# Editing a nanobody against UPF0102 protein Dfer_3709

A phenylalanine on a helix, with acidic residues all around it, is the most distinctive feature of our site. It belongs to the target, UPF0102 protein Dfer_3709 from Spirosomataceae, and the binder is a nanobody of 113 residues. Every structure and binding effect here is inferred by computation, and none is measured.

Here is the target, possibly one domain of the protein: MSQANDLGRWGETTAASFLAEKGFKIIARNYRNWQSEIDLIAAKDDMLIFIEVKTRTGMAFGMPEEFVNVTKARLIMRAAEQYIFDVDWENDVRFDIISILVLPDGSTDIRHIEDAFSR

And here is the starting nanobody: EVQLVESGGGVVQPGGSLRLSCVASRIIIEDLAIAWYRQTPGNQRDWLATIITTGQIKYADSVKGRFTVSRDNAKNTVYLQMNSLRPEDTALYYCRDKIHQYWGQGTLVTVSS

Backbone model:
């Protein structure tokens, strides 16, 4: 059963659409560098944004986890570093989280957390 | 607080050499992707070279073969060795952390006879 893969793929598509509506250009999805992965890469106003997408369903107690642990953050930063090196990116970068909660009525709660783990 | 500090600038004759230093504080240099830039008055900063954490290095065509980047983790420093300097290399030189976006204050290099 690949429902977890379907939810993740749907979440990434949903986040990409959300960013596009905010004027971001989606550059890449599921960028891989060796064994590291970045869910989305987007750009706006000469800023390159590396996005971790977190998708949850249901009525889970408490607020969704909106943090990326230190180990995951370092892996994302290493992958981003290689990307900006490979494509000769010279301007600013940012690391964001997009958190998507799918509620029982089928609606979604999307949070865009800017500059979530670069400092 | 995290800072990058450039040093090693000065006045040199054409054909001469200088070595610039970019020293990091409160962060380990080997965790940084460091790029060197230079700027003349009224112009945008020009990218010169980048070293990333794996040790991979790229150079701008304008300085390839004349400038060399190296990193000394024990001294928490990235160096820019500048050889065969020309008057057009006169500029304020900056280092930058491309991932965490720290900038130095710059060090002046003047190449004149």
């Amino acid at each position: 059963m690949s429902q977890a893969n379907d939810l993740g793929r749907w979440g990434e598509t949903t986040a990409a659409s959300f960013l596009a509506e905010k004027g971001f250009k989606i550059i890449a999805r599921n960028y891989r560098n060796w064994q590291s992965e970045i869910d989305l890469i987007a750009a706006k106003d000469d800023m390159l944004i590396f996005i971790e997408v977190k998708t949850r369903t249901g009525m889970a107690f408490g607020m969704p986890e909106e943090f990326v642990n230190v180990t995951k953050a370092r892996l994302i930063m290493r992958a981003a570093e290689q990307y900006i090196f490979d494509v000769d990116w010279e301007n600013d970068v940012r690391f964001d989280i997009i958190s998507i909660l799918v509620l029982p009525d089928g609606s979604t709660d999307i949070r865009h957390i800017e500059d979530a783990f670069s400092r | 607080e995290v800072q990058l500090v450039e040093s090693g600038g000065g006045v040199v004759q054409p054909g001469g050499s200088l070595r610039l230093s970019c020293v990091a504080s409160r962060i380990i240099i080997e965790d940084l992707a460091i790029a060197w830039y230079r700027q003349t008055p009224g112009n945008q900063r020009d990218w010169l070279a980048t070293i990333i954490t794996t040790g991979q290095i790229k150079y701008a065509d304008s300085v390839k073969g004349r400038f060399t980047v190296s990193r000394d983790n024990a001294k928490n420093t990235v160096y820019l060795q500048m050889n065969s300097l020309r008057p057009e290399d006169t500029a304020l030189y900056y280092c930058r952390d491309k991932i965490h976006q720290y900038w130095g204050q710059g060090t002046l290099v003047t190449v004149s006879s």

Numbering runs sequentially along each chain, without an antibody scheme. Edits are always in the nanobody, whose binding loops are CDR1, CDR2 and CDR3. We compare each design with the parent sequence, the best one so far.

1. We begin with p.Thr53Arg in CDR2, and p.Arg96Ala and p.Lys98Asp in CDR3. Thr53 rests against target Arg78 and hydrogen-bonds to Glu81, while Arg96 and Lys98 form salt bridges with target Asp92 and Glu90. Predicted binding is greatly reduced. The nanobody cannot be placed reliably, so we can only suspect that CDR3 becomes too negative for this acidic surface.

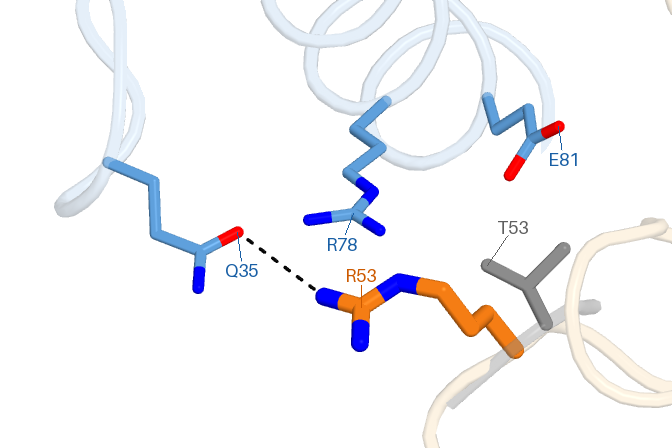
The edit p.Thr53Arg with target Gln35, Arg78 and Glu81, showing the old side chain in gray, the new in orange and target residues in blue. In every panel, a dashed line is a polar contact in that particular model; the description keeps to bonds found in a majority of the models.

2. Next come p.Thr50Ser and p.Gln56Leu in CDR2, with p.Gln101Arg in CDR3. Thr50 grazes target Phe85, and Gln56 lies against that ring while hydrogen-bonding to target Gln82. Gln101 touches target Asp92 and bonds to the backbone of Val93. This is a much poorer predicted binder. Leu56 still meets Phe85, but Ser50 has no stable partner, Arg101 turns to target Asp115, and Thr53 loses its bonds to Glu81. The lost hydrogen bonds may outweigh the new charge pairing.

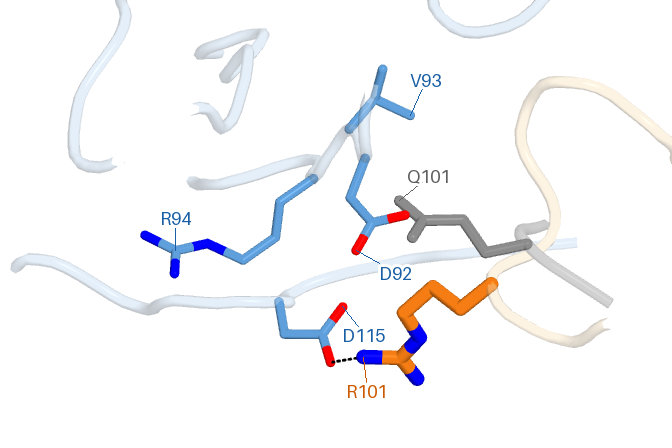
The edit p.Gln101Arg with target Asp92, Val93, Arg94 and Asp115.

3. Now take p.Ala33Val in CDR1, with p.Thr53Glu and p.Lys98Ser. Ala33 and Thr53 both contact target Glu81, and Lys98 pairs with target Glu90. By the model, this design is far less likely to bind. No dependable arrangement emerges, though repulsion between Glu53 and target Glu81 is plausible.

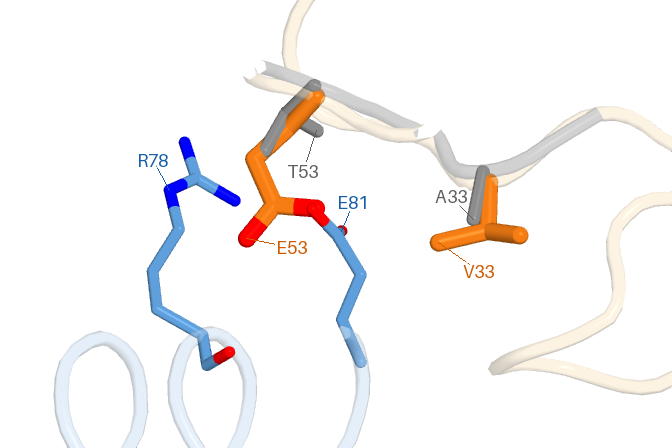
The edits p.Thr53Glu and p.Ala33Val, laid onto the parent's pose, with target Arg78 and Glu81.

4. The edit p.Asp31Glu lengthens an acidic CDR1 side chain that forms a salt bridge with target Arg78. Predicted binding is essentially unchanged, and the parent sequence stays. Glu31 only brushes target Arg78 and Arg119, which suggests that the bridge contributes little.

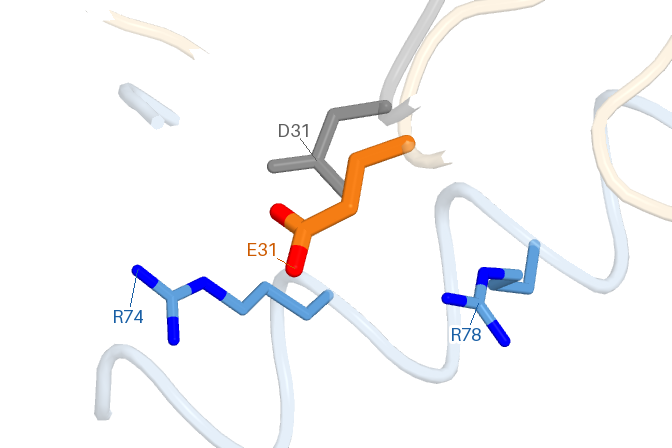
The edit p.Asp31Glu with target Arg74 and Arg78.

5. With p.Ile99Pro, we replace a CDR3 residue nestled against target Met77, Glu81 and Phe95. The design is inferior by the score. Proline merely skims target Ile84, Val93 and Arg119, and the binder's Arg96 loses its salt bridge. The compact ring probably underfills this largely hydrophobic patch, and it may also distort the loop.

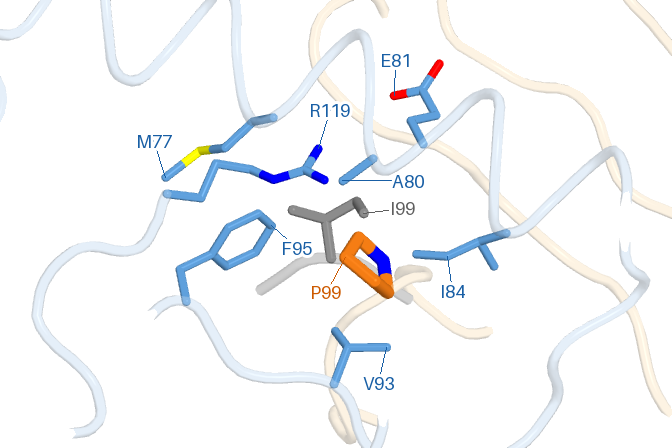
The edit p.Ile99Pro with target residues including Met77, Glu81 and Phe95.

6. Staying in CDR3, we combine p.Arg96Tyr, p.Lys98Arg and p.Ile99Val. Arg96 and Lys98 pair with target Asp92 and Glu90, and Ile99 covers the hydrophobic patch. Predicted binding is reduced. Tyr96 finds no lasting contact, Arg98 touches Glu90 without a salt bridge, and Val99 keeps the isoleucine's partners. Either lost charge pairing or the smaller valine could be responsible.

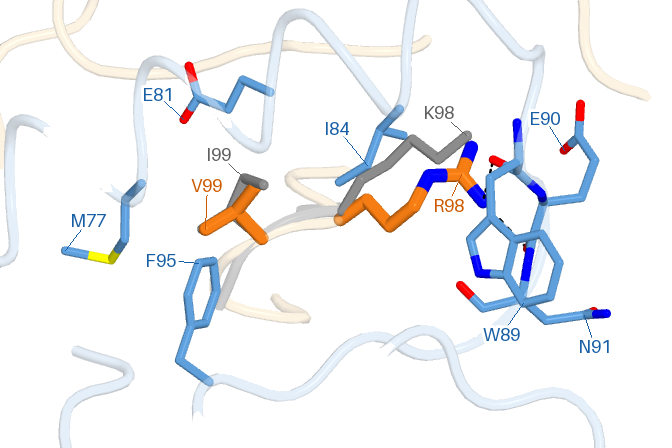
The edits p.Ile99Val and p.Lys98Arg with target residues including Met77, Trp89, Glu90 and Phe95.

7. Consider p.Asp31Ser, p.Thr53His and p.Ile99Leu, at positions touching target Arg78, Glu81 and the hydrophobic patch, respectively. Predicted binding is about the same, so none is kept. Ser31 bonds through its backbone to target Arg78 and Arg119, His53 bonds to Glu81, and Leu99 covers the patch and reaches target Val93. Polar contacts are gained and lost elsewhere, perhaps cancelling out.

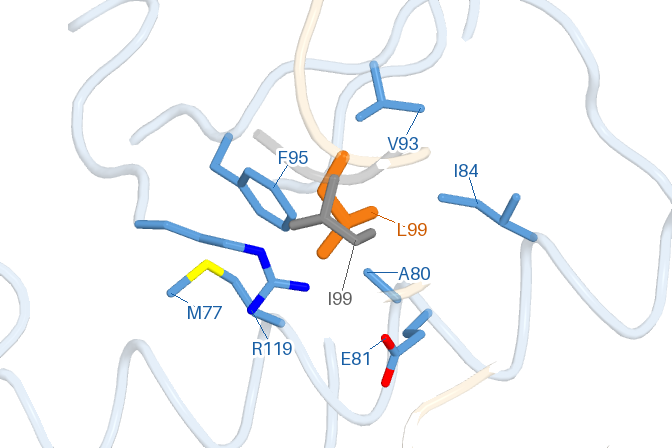
The edit p.Ile99Leu with target residues including Met77, Val93 and Phe95.

8. The edit p.Gln101Asn shortens the amide that touches target Asp92 and hydrogen-bonds to the backbone of Val93. This is a better predicted binder, and it becomes the parent sequence. Asn101 makes the same contacts, so they do not explain the gain. Possibly a shorter side chain gives up less freedom in forming the bond.

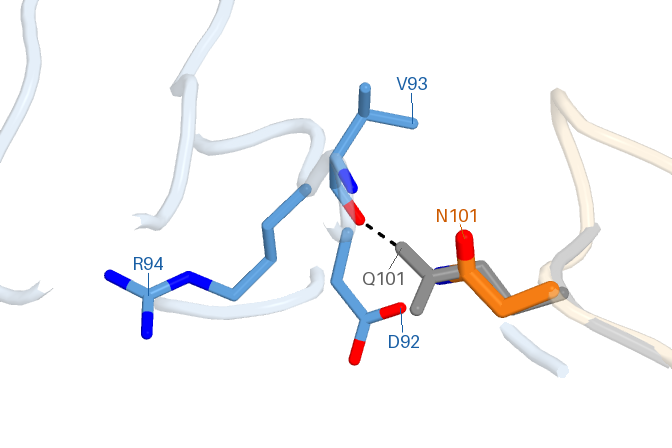
The edit p.Gln101Asn with target Asp92, Val93 and Arg94.

9. We return to p.Asp31Glu, now in a parent sequence whose Asp31 bridges to both Arg74 and Arg78 of the target. Predicted binding holds roughly level, and the edit is set aside. Glu31 keeps only the Arg78 bridge, again suggesting a tolerant position.

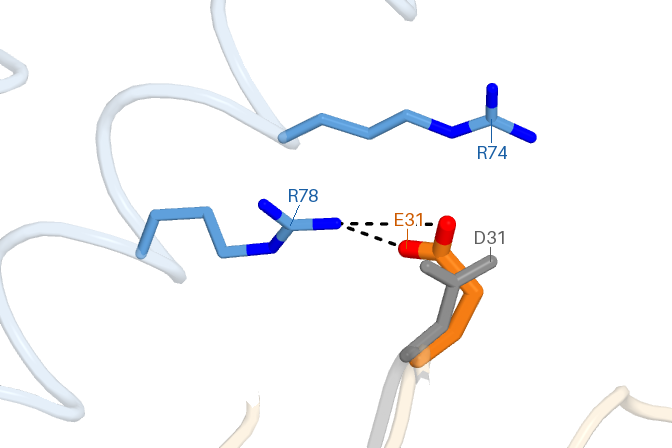
The edit p.Asp31Glu beside target Arg74 and Arg78.

10. In CDR2, we pair p.Thr50Ile with p.Thr53Ser. Thr50 now leans on target Phe85, and Thr53 both touches and hydrogen-bonds to target Glu81. Predicted binding is improved, and both edits carry forward. Ile50 lies against Phe85, plausibly a better match for an aromatic ring than polar threonine, while Ser53 keeps the hydrogen bonds. Nearby, the binder's Lys98 trades its salt bridge for bonds to the backbone of target Glu90 and Asn91.

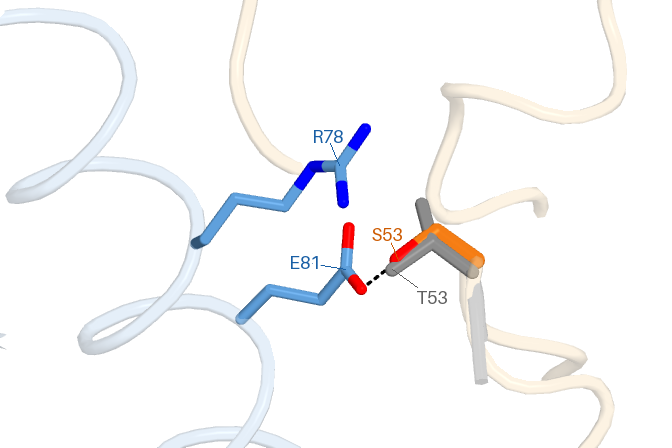
The edit p.Thr53Ser with target Arg78 and Glu81.

11. The edit p.Ser53Thr restores threonine where serine bonds to target Glu81. The design is about as likely to bind, by the model, so Ser53 stays. Threonine keeps those bonds and adds packing against target Arg78 and Glu81, to no evident benefit. That points to Ile50 as the source of the previous gain.

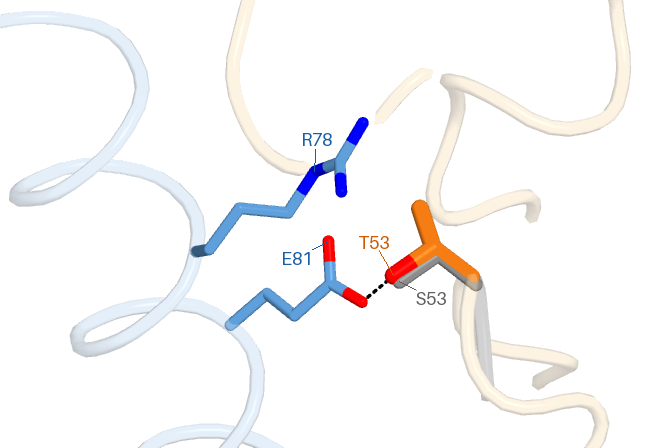
The edit p.Ser53Thr with target Arg78 and Glu81.

12. Now we have p.Ala33His and p.Asn101Val. Ala33 sits against target Glu81, and Asn101 bonds to the backbone of target Val93. The result is far inferior by the score. His33 gains a hydrogen bond to Glu81, but the valine side chain cannot bond to Val93 and hardly reaches it. That loss, crowding by histidine, or both may explain the drop.

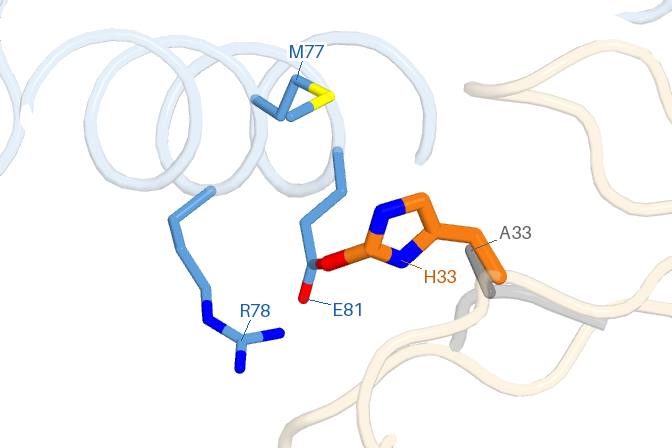
The edit p.Ala33His with target Met77, Arg78 and Glu81.

13. This design joins p.Asp31Glu with p.Lys98Ala and p.His100Arg in CDR3. Asp31 pairs with target Arg78, Lys98 bonds to the backbone of target Glu90 and Asn91, and His100 rests on target Met77. It is more likely to bind, by the model, and becomes the parent sequence. Glu31 bridges to target Arg74, while Ala98 and Arg100 make only glancing contacts. These contacts offer no clear explanation, and we cannot credit any one edit.

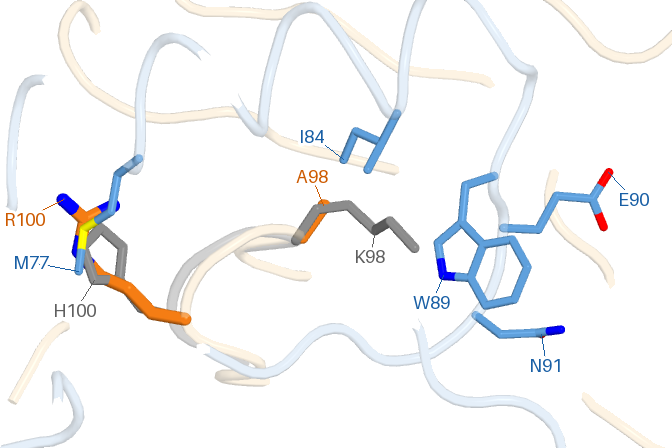
The edits p.Lys98Ala and p.His100Arg with target residues including Met77, Glu90 and Asn91.

14. Next are p.Ala33Tyr, p.Gln56Gly and p.Arg100Tyr. Ala33 meets target Glu81, Gln56 lies on target Phe85, and Arg100 grazes target Met77. Predicted binding is sharply reduced, and the model settles on no reliable complex. Tyrosine may be too bulky at position 33, which fits the valine and histidine results, although none of these is tested alone.

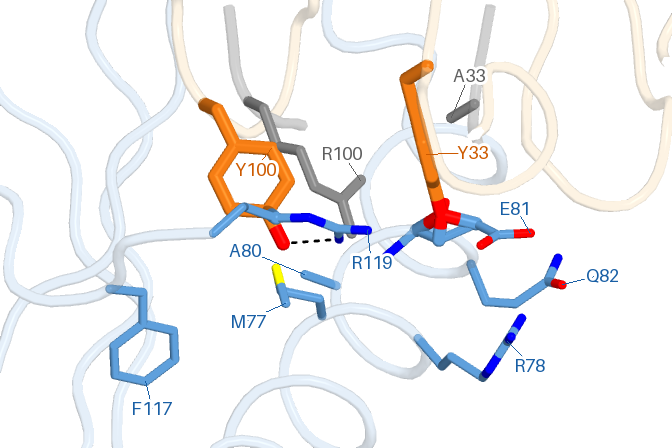
The edits p.Ala33Tyr and p.Arg100Tyr with target residues including Met77, Arg78 and Glu81.

15. Within CDR3, we make p.Arg96Lys, p.Ile99Ser and p.Tyr102Arg. Arg96 pairs with target Asp92, Ile99 fills the hydrophobic patch, and Tyr102 just reaches target Arg119. This is a poorer predicted binder. Lys96 preserves the salt bridge, Arg102 has no consistent partner, and small, polar Ser99 scarcely meets the patch. Lost packing is the likeliest cause, as with proline.

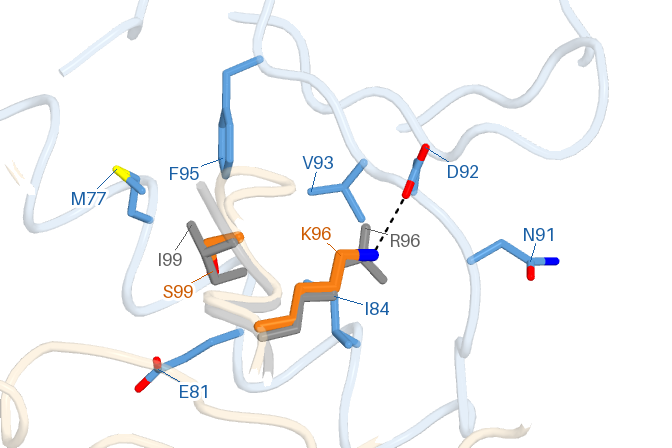
The edits p.Ile99Ser and p.Arg96Lys with target residues including Met77, Asp92 and Phe95.

16. Take p.Ile57Leu in CDR2 with p.Tyr102Gln. The old residues lightly touch target Phe85 and Arg119, respectively. Predicted binding is practically unchanged, and the parent sequence stands. Leu57 still only brushes the ring and Gln102 makes no persistent contact, so both positions appear peripheral.

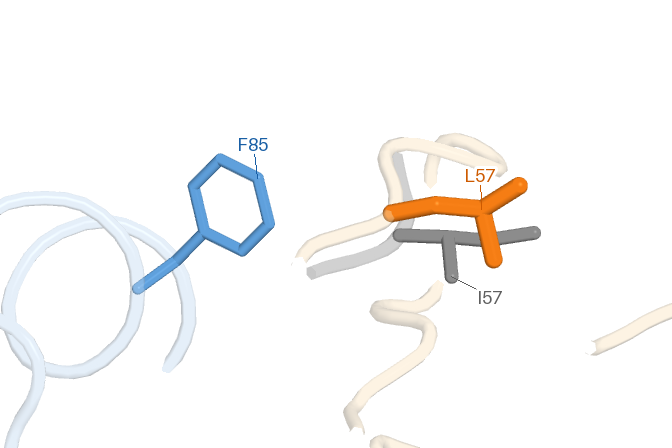
The edit p.Ile57Leu with target Phe85.

The best overall is design 13, a far better predicted binder than the start. It carries p.Asp31Glu, p.Thr50Ile, p.Thr53Ser, p.Lys98Ala, p.His100Arg and p.Gln101Asn, and its interface is modelled with confidence.

Here is its sequence: EVQLVESGGGVVQPGGSLRLSCVASRIIIEELAIAWYRQTPGNQRDWLAIIISTGQIKYADSVKGRFTVSRDNAKNTVYLQMNSLRPEDTALYYCRDAIRNYWGQGTLVTVSS

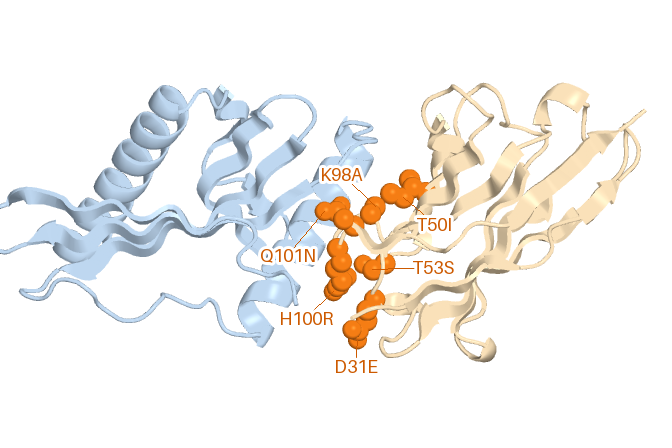
The whole final complex, with the target in pale blue, the binder in pale orange and side chains that differ from the start as orange spheres.

So what does this target want? The predictions favor hydrophobic cover in two places. Target Phe85 is surrounded by the binder's Ile50, Ile52, Gln56 and Lys58. The patch around target Met77, Ala80 and Phe95 suits a large aliphatic side chain at binder position 99, either isoleucine or apparently leucine.

Around these, the predictions favor short polar side chains: serine or threonine at 53 for target Glu81, and asparagine at 101 for the backbone of target Val93. The binder's Lys58 and Arg96 supply positive charge for target Asp88 and Asp92, while framework Tyr37 and Trp47 meet target Glu90. Binder position 31 is tolerant, and 98 need not be lysine.

Proline at 99 is predicted to hurt. With less certainty, because these edits come in combinations, the predictions also argue against serine at 99, anything larger than alanine at 33, a charged residue at 53, and losing the amide at 101.